A nanobody against a bacterial acyl-CoA thioesterase

The starting design was a nanobody that sat across several strands of its target, an acyl-CoA thioesterase from Alphaproteobacteria, with its CDR3 loop reaching a neighbouring helix. All structures here were computed, and every effect on binding is a judgement drawn from a predicted interface, not a measurement. Residues are numbered sequentially along each chain, without an antibody numbering scheme.

Target sequence: MLTNTRVIRVQWGDCDPAGIVFYPRYFEWFDACSILLFEKATGMTKIRMLEKYHGAGLALLEARATFKVASQYGDDIEIETRVSEFRRSSFFMHHRVMKGDVLALEGFETRVWTTRDANDNNRMRSAPIPPEVRAGFDRA

Starting nanobody: EVQLVESGGGLVQAGGSLGLSCSASGLTETISYMGWYRQAPGKQREFVARINSSRRPNYADTVKGRFTISRDNAKNTVYLQMNSLKPEDTAVYYCSSILESQLSYWGQGTLVTVSS

Here is the predicted structure of the unmutated complex.
Amino acid sequence: MLTNTRVIRVQWGDCDPAGIVFYPRYFEWFDACSILLFEKATGMTKIRMLEKYHGAGLALLEARATFKVASQYGDDIEIETRVSEFRRSSFFMHHRVMKGDVLALEGFETRVWTTRDANDNNRMRSAPIPPEVRAGFDRA
Amino acid sequence: EVQLVESGGGLVQAGGSLGLSCSASGLTETISYMGWYRQAPGKQREFVARINSSRRPNYADTVKGRFTISRDNAKNTVYLQMNSLKPEDTAVYYCSSILESQLSYWGQGTLVTVSS
Repeated sequence: MLTNTRVIRVQWGDCDPAGIVFYPRYFEWFDACSILLFEKATGMTKIRMLEKYHGAGLALLEARATFKVASQYGDDIEIETRVSEFRRSSFFMHHRVMKGDVLALEGFETRVWTTRDANDNNRMRSAPIPPEVRAGFDRA
Repeated sequence: EVQLVESGGGLVQAGGSLGLSCSASGLTETISYMGWYRQAPGKQREFVARINSSRRPNYADTVKGRFTISRDNAKNTVYLQMNSLKPEDTAVYYCSSILESQLSYWGQGTLVTVSS
């Protein structure tokens, strides 16, 4: 199954007054990582995907994280992202945050493929994942 | 398409040295990080070393002082000089790259065997 790994050097502005990463920052990173994985799978940018798939989004239904080891200013963390399970329209993201060999945090997202409703331009609805998008994840 | 090709693996006696290299091709953008990971049989892949485009290195504690990472930005090539090798360094060594777009790529791996 396709994965992507991103390296982040923790910046001063990523941290709270306790000197550790402000926890919502991880969810911002997970969102970006999920987008990057889909860009890798499809070979196109997020903007191009929105155009091609009629406003298609990776709508978030649920996000959670298990916090194990705090990270602080100057740390290098790796975020490895994969889709752990595909369903018809929904899919599950798994993020592993590594500090060297230490698993610092695991992130989990439930997302759904959405597209603009044909009869109501202001409404998004779930839709099956396009076969060509799904096939992009079968690369080694 | 981005391809990473490792070379330099082989059999070496404990206390010996070995140099690995990895060249990236098929690039349409600059490489932000290049690095090395290793996986011994039955174990999880582990970080060895990483170097950014300004050639600032970062090492796993288990290899500090014994391994040196370097890169040639003009050749898009990363090197790993491994000294004072131990049997526990035996693993398949994987090259990695992370592009400025933050997309990552892996090589096929090269086997390093350190005999006692």

In CDR3, Q102 and S104 made backbone hydrogen bonds to the target's strand residue N4, L103 leaned against target helix residues L36 and K40, and I98 covered target R6 and V7. The nanobody's Y33, in CDR1, and R50, in CDR2, also rested on V7. R50 and framework residue Y37 held the target's E78 through a salt bridge and a hydrogen bond, while N58 in CDR2 bonded to target D76. Framework residue F47 met a target loop at G100 and D101. Each new design was made from the best so far, called the parent sequence, and compared with it.

Two CDR3 edits, S to F at position 104 and Y to V at position 105, brought a large predicted loss. S104 had hydrogen-bonded to target N4, T5 and K40, whereas Y105 only grazed K40. The design could not be placed reliably on the target. Phenylalanine is bulky and has no side-chain hydrogen bonds to offer, which makes position 104 the likelier cause, though the edits were not separated.

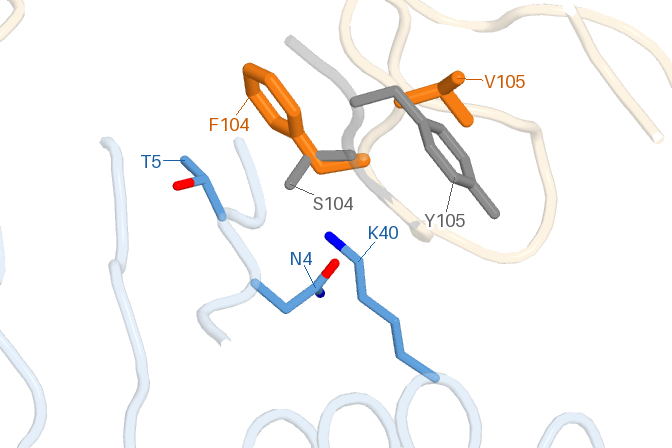
S to F at position 104 and Y to V at position 105 near target N4, T5 and K40, with old side chains in gray, new ones in orange and target residues in blue. Here and below, any dashes link polar atoms that lie close in one sampled model; the text follows the consensus of the predictions, so the two can differ.

With N to I at position 58 and L to S at position 103, predicted affinity fell sharply, and no dependable binding arrangement emerged. Isoleucine cannot make the asparagine's hydrogen bond to target D76, and serine is too small and polar to replace leucine against target L36 and K40. Either change could have been responsible.

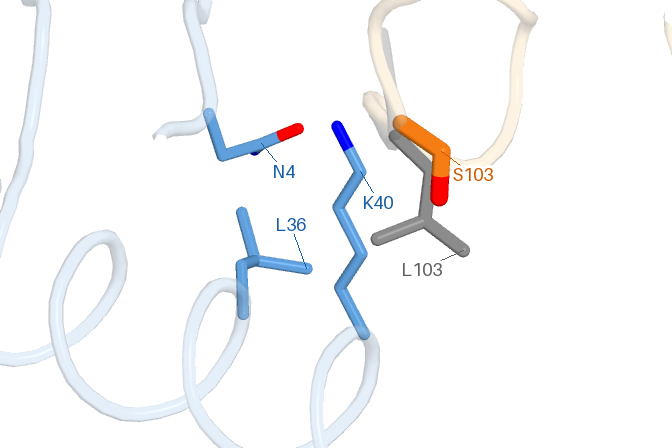
L to S at position 103, with target N4, L36 and K40.

A design combining Y to F at position 33, I to F at position 98, S to I at position 101 and L to I at position 103 was predicted to bind far worse. Its placement was uncertain. The original residues had faced target V7, R6, L36 and K40, and all the replacements were hydrophobic. Evidently greasiness was not enough, perhaps because a ring or a branch near the backbone fitted these surfaces poorly.

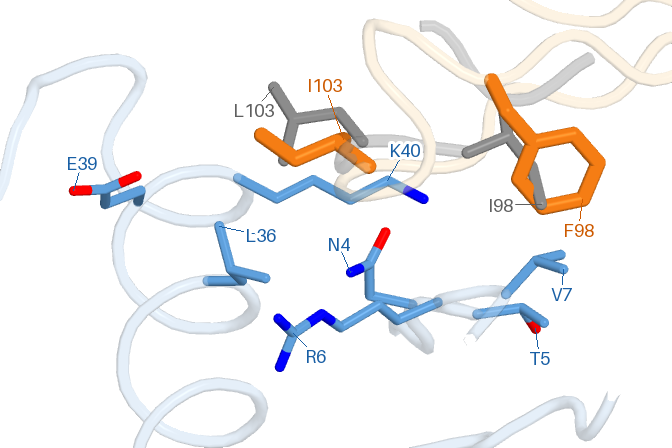
L to I at position 103 and I to F at position 98, with target N4 through V7, L36, E39 and K40.

The single edit Q to N at position 102 gave a predicted gain. Shorter by one carbon, asparagine kept the backbone bond to target N4 and the contact with R6 and L36, but gave up glutamine's hydrogen bond to R6. Elsewhere, the nanobody's I98 reached target T5, and its N58 lost the bond to D76. The shorter side chain may have let CDR3 settle closer to the strand, a benefit that the hydrogen bonds alone would not suggest. This design became the parent sequence.

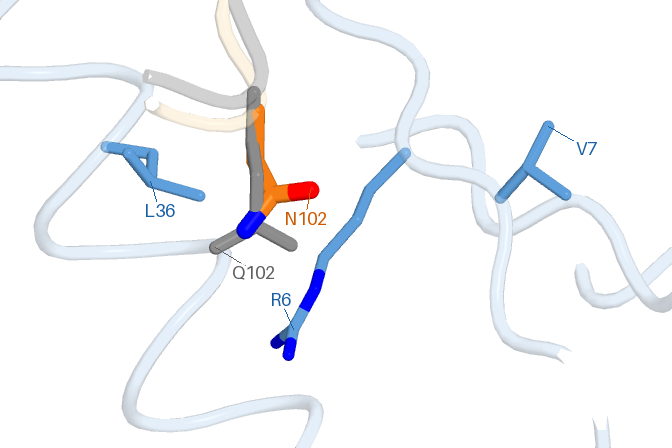
Q to N at position 102, with target R6, V7 and L36.

Changing R to Y at position 56 and I to W at position 98 caused a large predicted loss. R56, in CDR2, had formed a salt bridge with target D76 while lying against the like-charged R9; tyrosine merely brushed R9. Tryptophan kept isoleucine's contacts with target T5, R6 and V7 and added a hydrogen bond to the T5 backbone. The nanobody's N58 regained its bond to D76, but F47 lifted off target G100. The missing salt bridge, or a shift forced by the large ring, may have outweighed the new bonds.

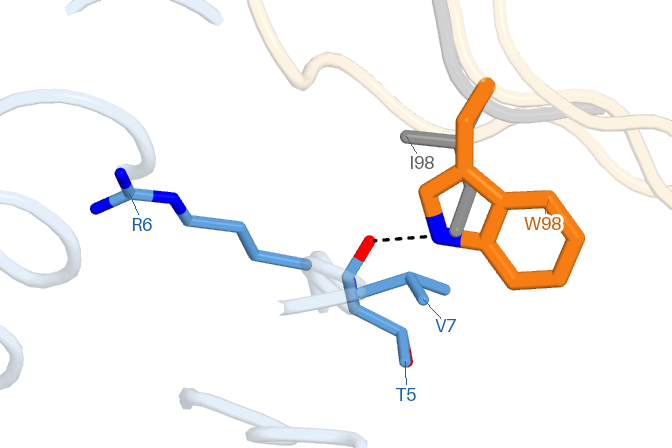
I to W at position 98, with target T5, R6 and V7.

Predicted affinity rose with P to T at position 57 and S to N at position 104. Neither residue at position 57 had a lasting contact with the target. N104 kept serine's backbone bonds to target N4 and K40 and its bond to the T5 backbone, while trading a side-chain bond to N4 for one to K40. The nanobody's I98 slipped off T5. The longer amide plausibly linked strand and helix better, though replacing proline could also have eased CDR2. Both edits entered the parent sequence.

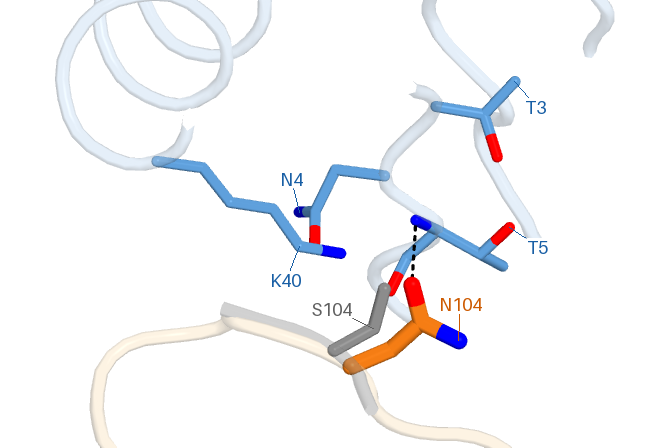
S to N at position 104, with target T3, N4, T5 and K40.

S to D at position 54 left predicted binding essentially unchanged. Neither side chain at this CDR2 position engaged the target consistently, so the added charge apparently had no partner. The edit was not kept.

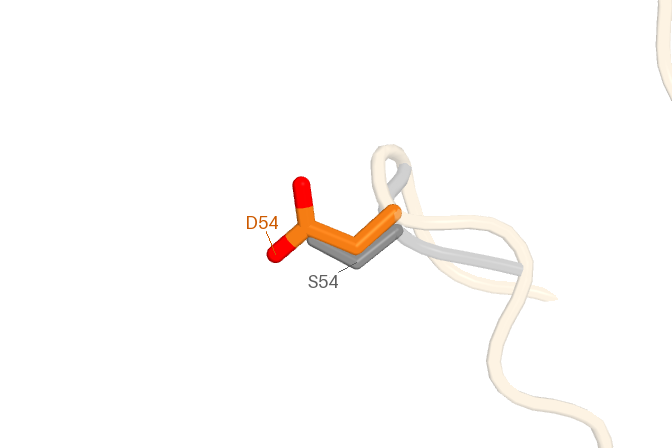
S to D at position 54, with no target residue near enough to draw.

The edits R to N at position 50, N to Y at position 102, L to Q at position 103 and N to T at position 104 together produced a steep predicted loss. No trustworthy complex was obtained. The design removed the charge that paired with target E78 and altered the whole CDR3 stretch that held target N4, T5 and the helix, so no single edit can be blamed.

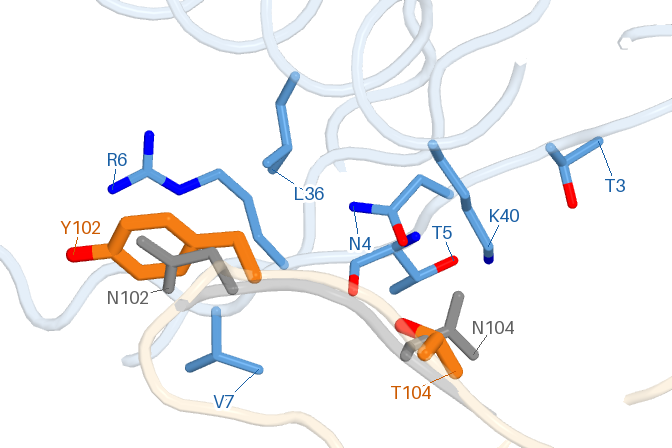
N to Y at position 102 and N to T at position 104, laid onto the earlier design's pose, with target T3 through V7, L36 and K40.

After S to F at position 101 alone, the nanobody was predicted to bind much worse. Its position on the target became uncertain, although the serine had made only glancing contact with target L36. The contacts do not explain this. Possibly a small polar residue here helps CDR3 adopt the shape that presents its neighbours.

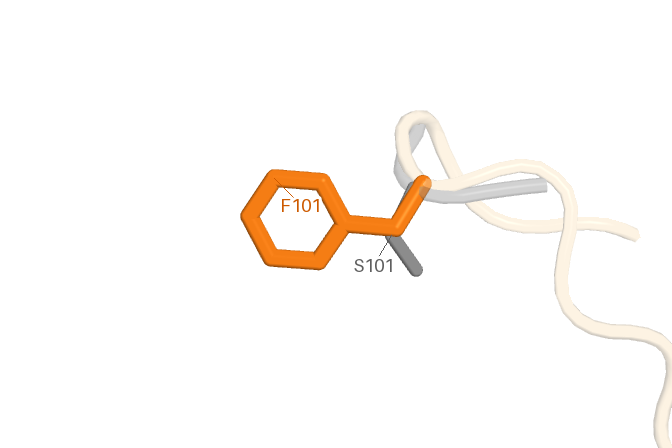
S to F at position 101, with no target residue near enough to draw.

L to W at position 103 lowered predicted affinity. Tryptophan still lay against target K40, but touched E39 in place of L36. The ring seems to have been too large for leucine's seat, exchanging a hydrophobic partner for a charged one.

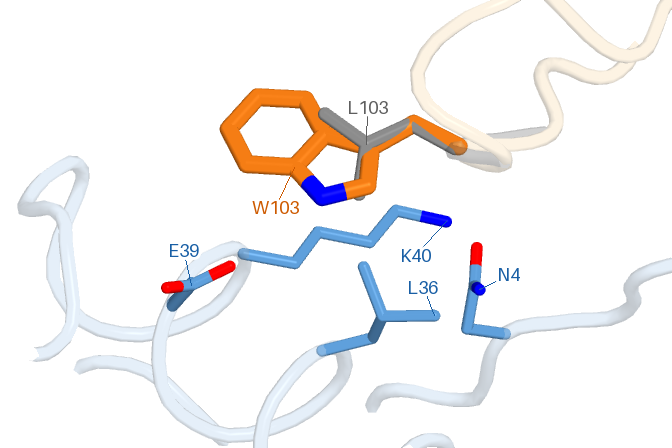
L to W at position 103, with target N4, L36, E39 and K40.

A large predicted loss followed Y to F at position 33, R to Q at position 50, N to D at position 102 and L to N at position 103. The nanobody bound differently in the model. F33 left target V7 for E39, G43, M44 and T45, while Q50 lay against M44 and R48 and bonded to the T45 backbone. D102 and N103 found no regular partners. Losing the E78 salt bridge and the leucine together probably released the original site, and the new contacts did not compensate.

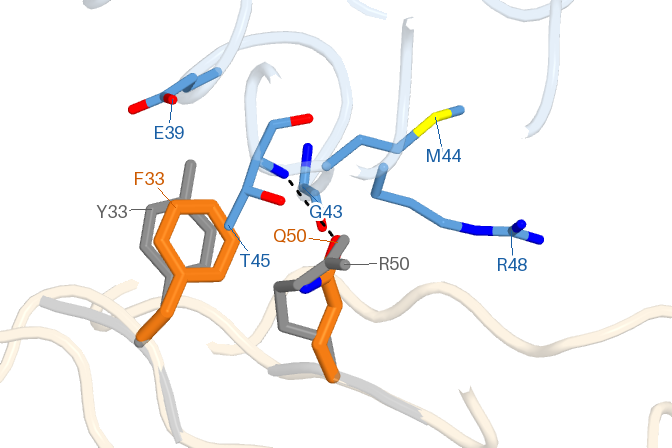
R to Q at position 50 and Y to F at position 33, with the old binder laid onto the new pose beside target E39, G43, M44, T45 and R48.

R to L at position 55 made no appreciable difference to predicted affinity. Unlike its neighbour R56, this arginine had no persistent target contact, and neither did leucine. The parent sequence stayed as it was.

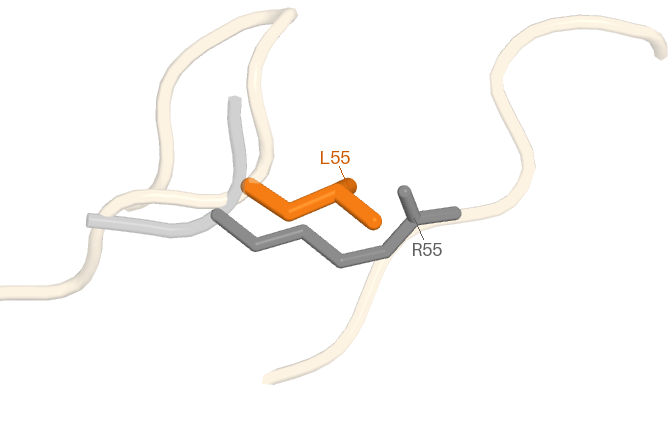
R to L at position 55, with no target residue near enough to draw.

Pairing R to N at position 50 with N to D at position 104 sent predicted affinity far down, and the model settled on no convincing arrangement. Asparagine lacks the reach and charge for the salt bridge to target E78. Aspartate might seem suited to target K40, but its side chain cannot donate a hydrogen bond to a backbone carbonyl, which is probably how N104 held T5. Both explanations remain possible.

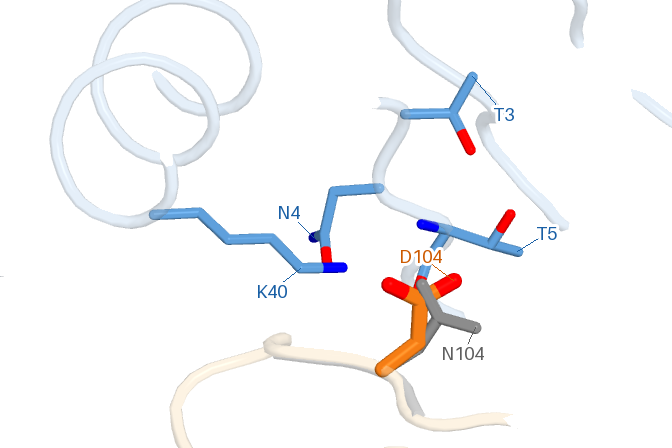
N to D at position 104, laid onto the earlier design's pose, with target T3, N4, T5 and K40.

The design with Y to A at position 33 and N to D at position 58 was predicted to bind far worse. Alanine no longer reached target V7, and aspartate placed a negative charge beside target D76, where neutral asparagine had rested. The nanobody also lost F47's backbone bond to target D101 and I98's contact with R6. An uncovered hydrophobic patch and charge repulsion may both have loosened the interface.

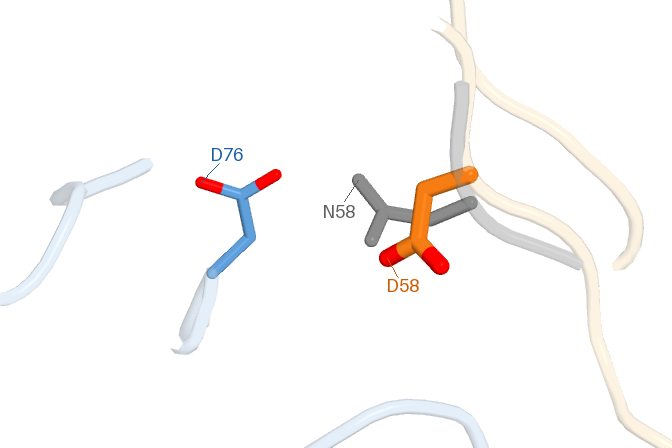
N to D at position 58, with target D76.

Y to M at position 33, I to A at position 98, N to W at position 102 and N to Q at position 104 amounted to a heavy predicted loss. The design had no well-defined placement. It reduced the cover over target V7 while enlarging both residues that bonded to the N4 strand, so gaps and crowding could each have contributed.

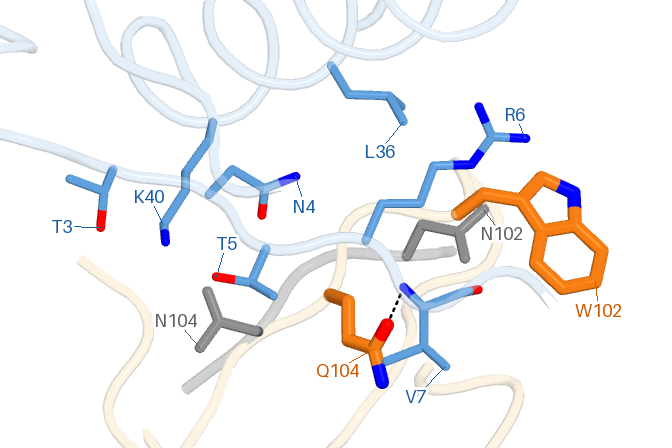
N to Q at position 104 and N to W at position 102, with target T3 through V7, L36 and K40.

With Y to W at position 33, N to S at position 52, S to D at position 54 and R to L at position 55, the nanobody was predicted to bind better. Tryptophan kept the contact with target V7 and extended to D76. S52 and D54 just reached target R9, and L55 stayed clear. The nanobody's R56 gained a hydrogen bond to the target's G74 backbone and closer contact with D76, while R50 lay less closely against E78 but kept its salt bridge. Since the edits at 54 and 55 had each been neutral alone, the broader ring is a plausible source of the gain, but it was never isolated. All four edits passed into the parent sequence.

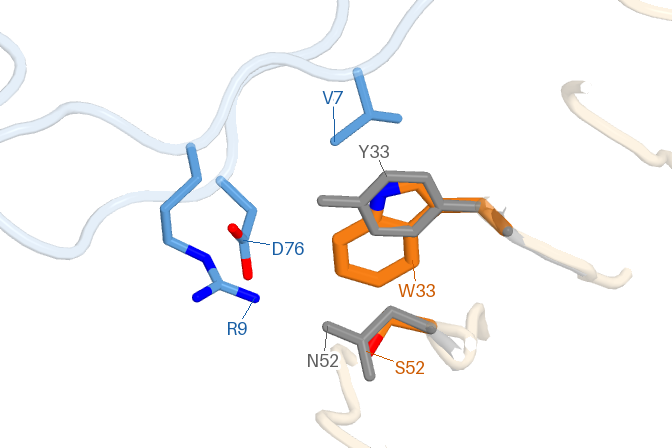
Y to W at position 33 and N to S at position 52, with target V7, R9 and D76.

R to L at position 56 with N to S at position 58 led to a large predicted loss. Leucine still touched target R9, and avoided the like-charge pairing, but gave up the salt bridge to D76 and the bond to G74. Serine no longer reached D76. Although the nanobody's I98 regained target T5, the D76 carboxylate had lost both polar partners, which probably mattered more.

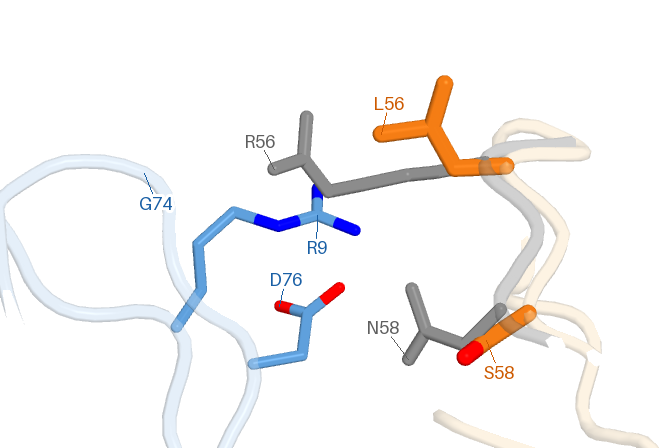
R to L at position 56 and N to S at position 58, with target R9, G74 and D76.

The best design overall therefore carried W33, S52, D54, L55, T57, N102 and N104. It was predicted to bind far better than the starting nanobody, and its interface was modelled with confidence.

Final nanobody: EVQLVESGGGLVQAGGSLGLSCSASGLTETISWMGWYRQAPGKQREFVARISSDLRTNYADTVKGRFTISRDNAKNTVYLQMNSLKPEDTAVYYCSSILESNLNYWGQGTLVTVSS

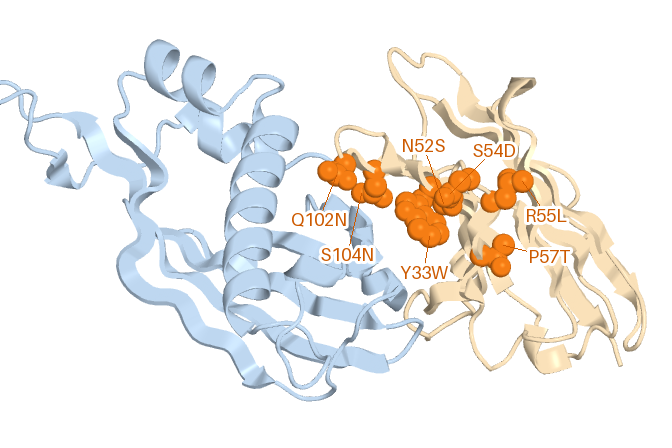
The final complex, with the target in pale blue, the nanobody in pale orange and side chains that differ from the start as orange spheres.

Against this target, the predictions favor a CDR3 that bonds to the N4 and T5 strand through compact, neutral polar residues, with asparagine the best tried at binder positions 102 and 104. They favor leucine at 103, against target L36 and K40, and serine at 101; a large aromatic at either position lowered predicted affinity by itself. Target V7 appears best covered by isoleucine at 98 and a broad aromatic at 33, tryptophan in the best design.

The target's acidic residues appear to need complementary partners: binder R50 and Y37 for E78, and R56 and N58 for D76. Every design that replaced either arginine was predicted to bind far worse, although each carried other edits, and Y37 was never varied. Positions 54 and 55 tolerated the changes tried. The predictions argue against removing those salt bridges, placing an acid beside target D76, shrinking the cover over V7, or crowding CDR3 with bulky rings.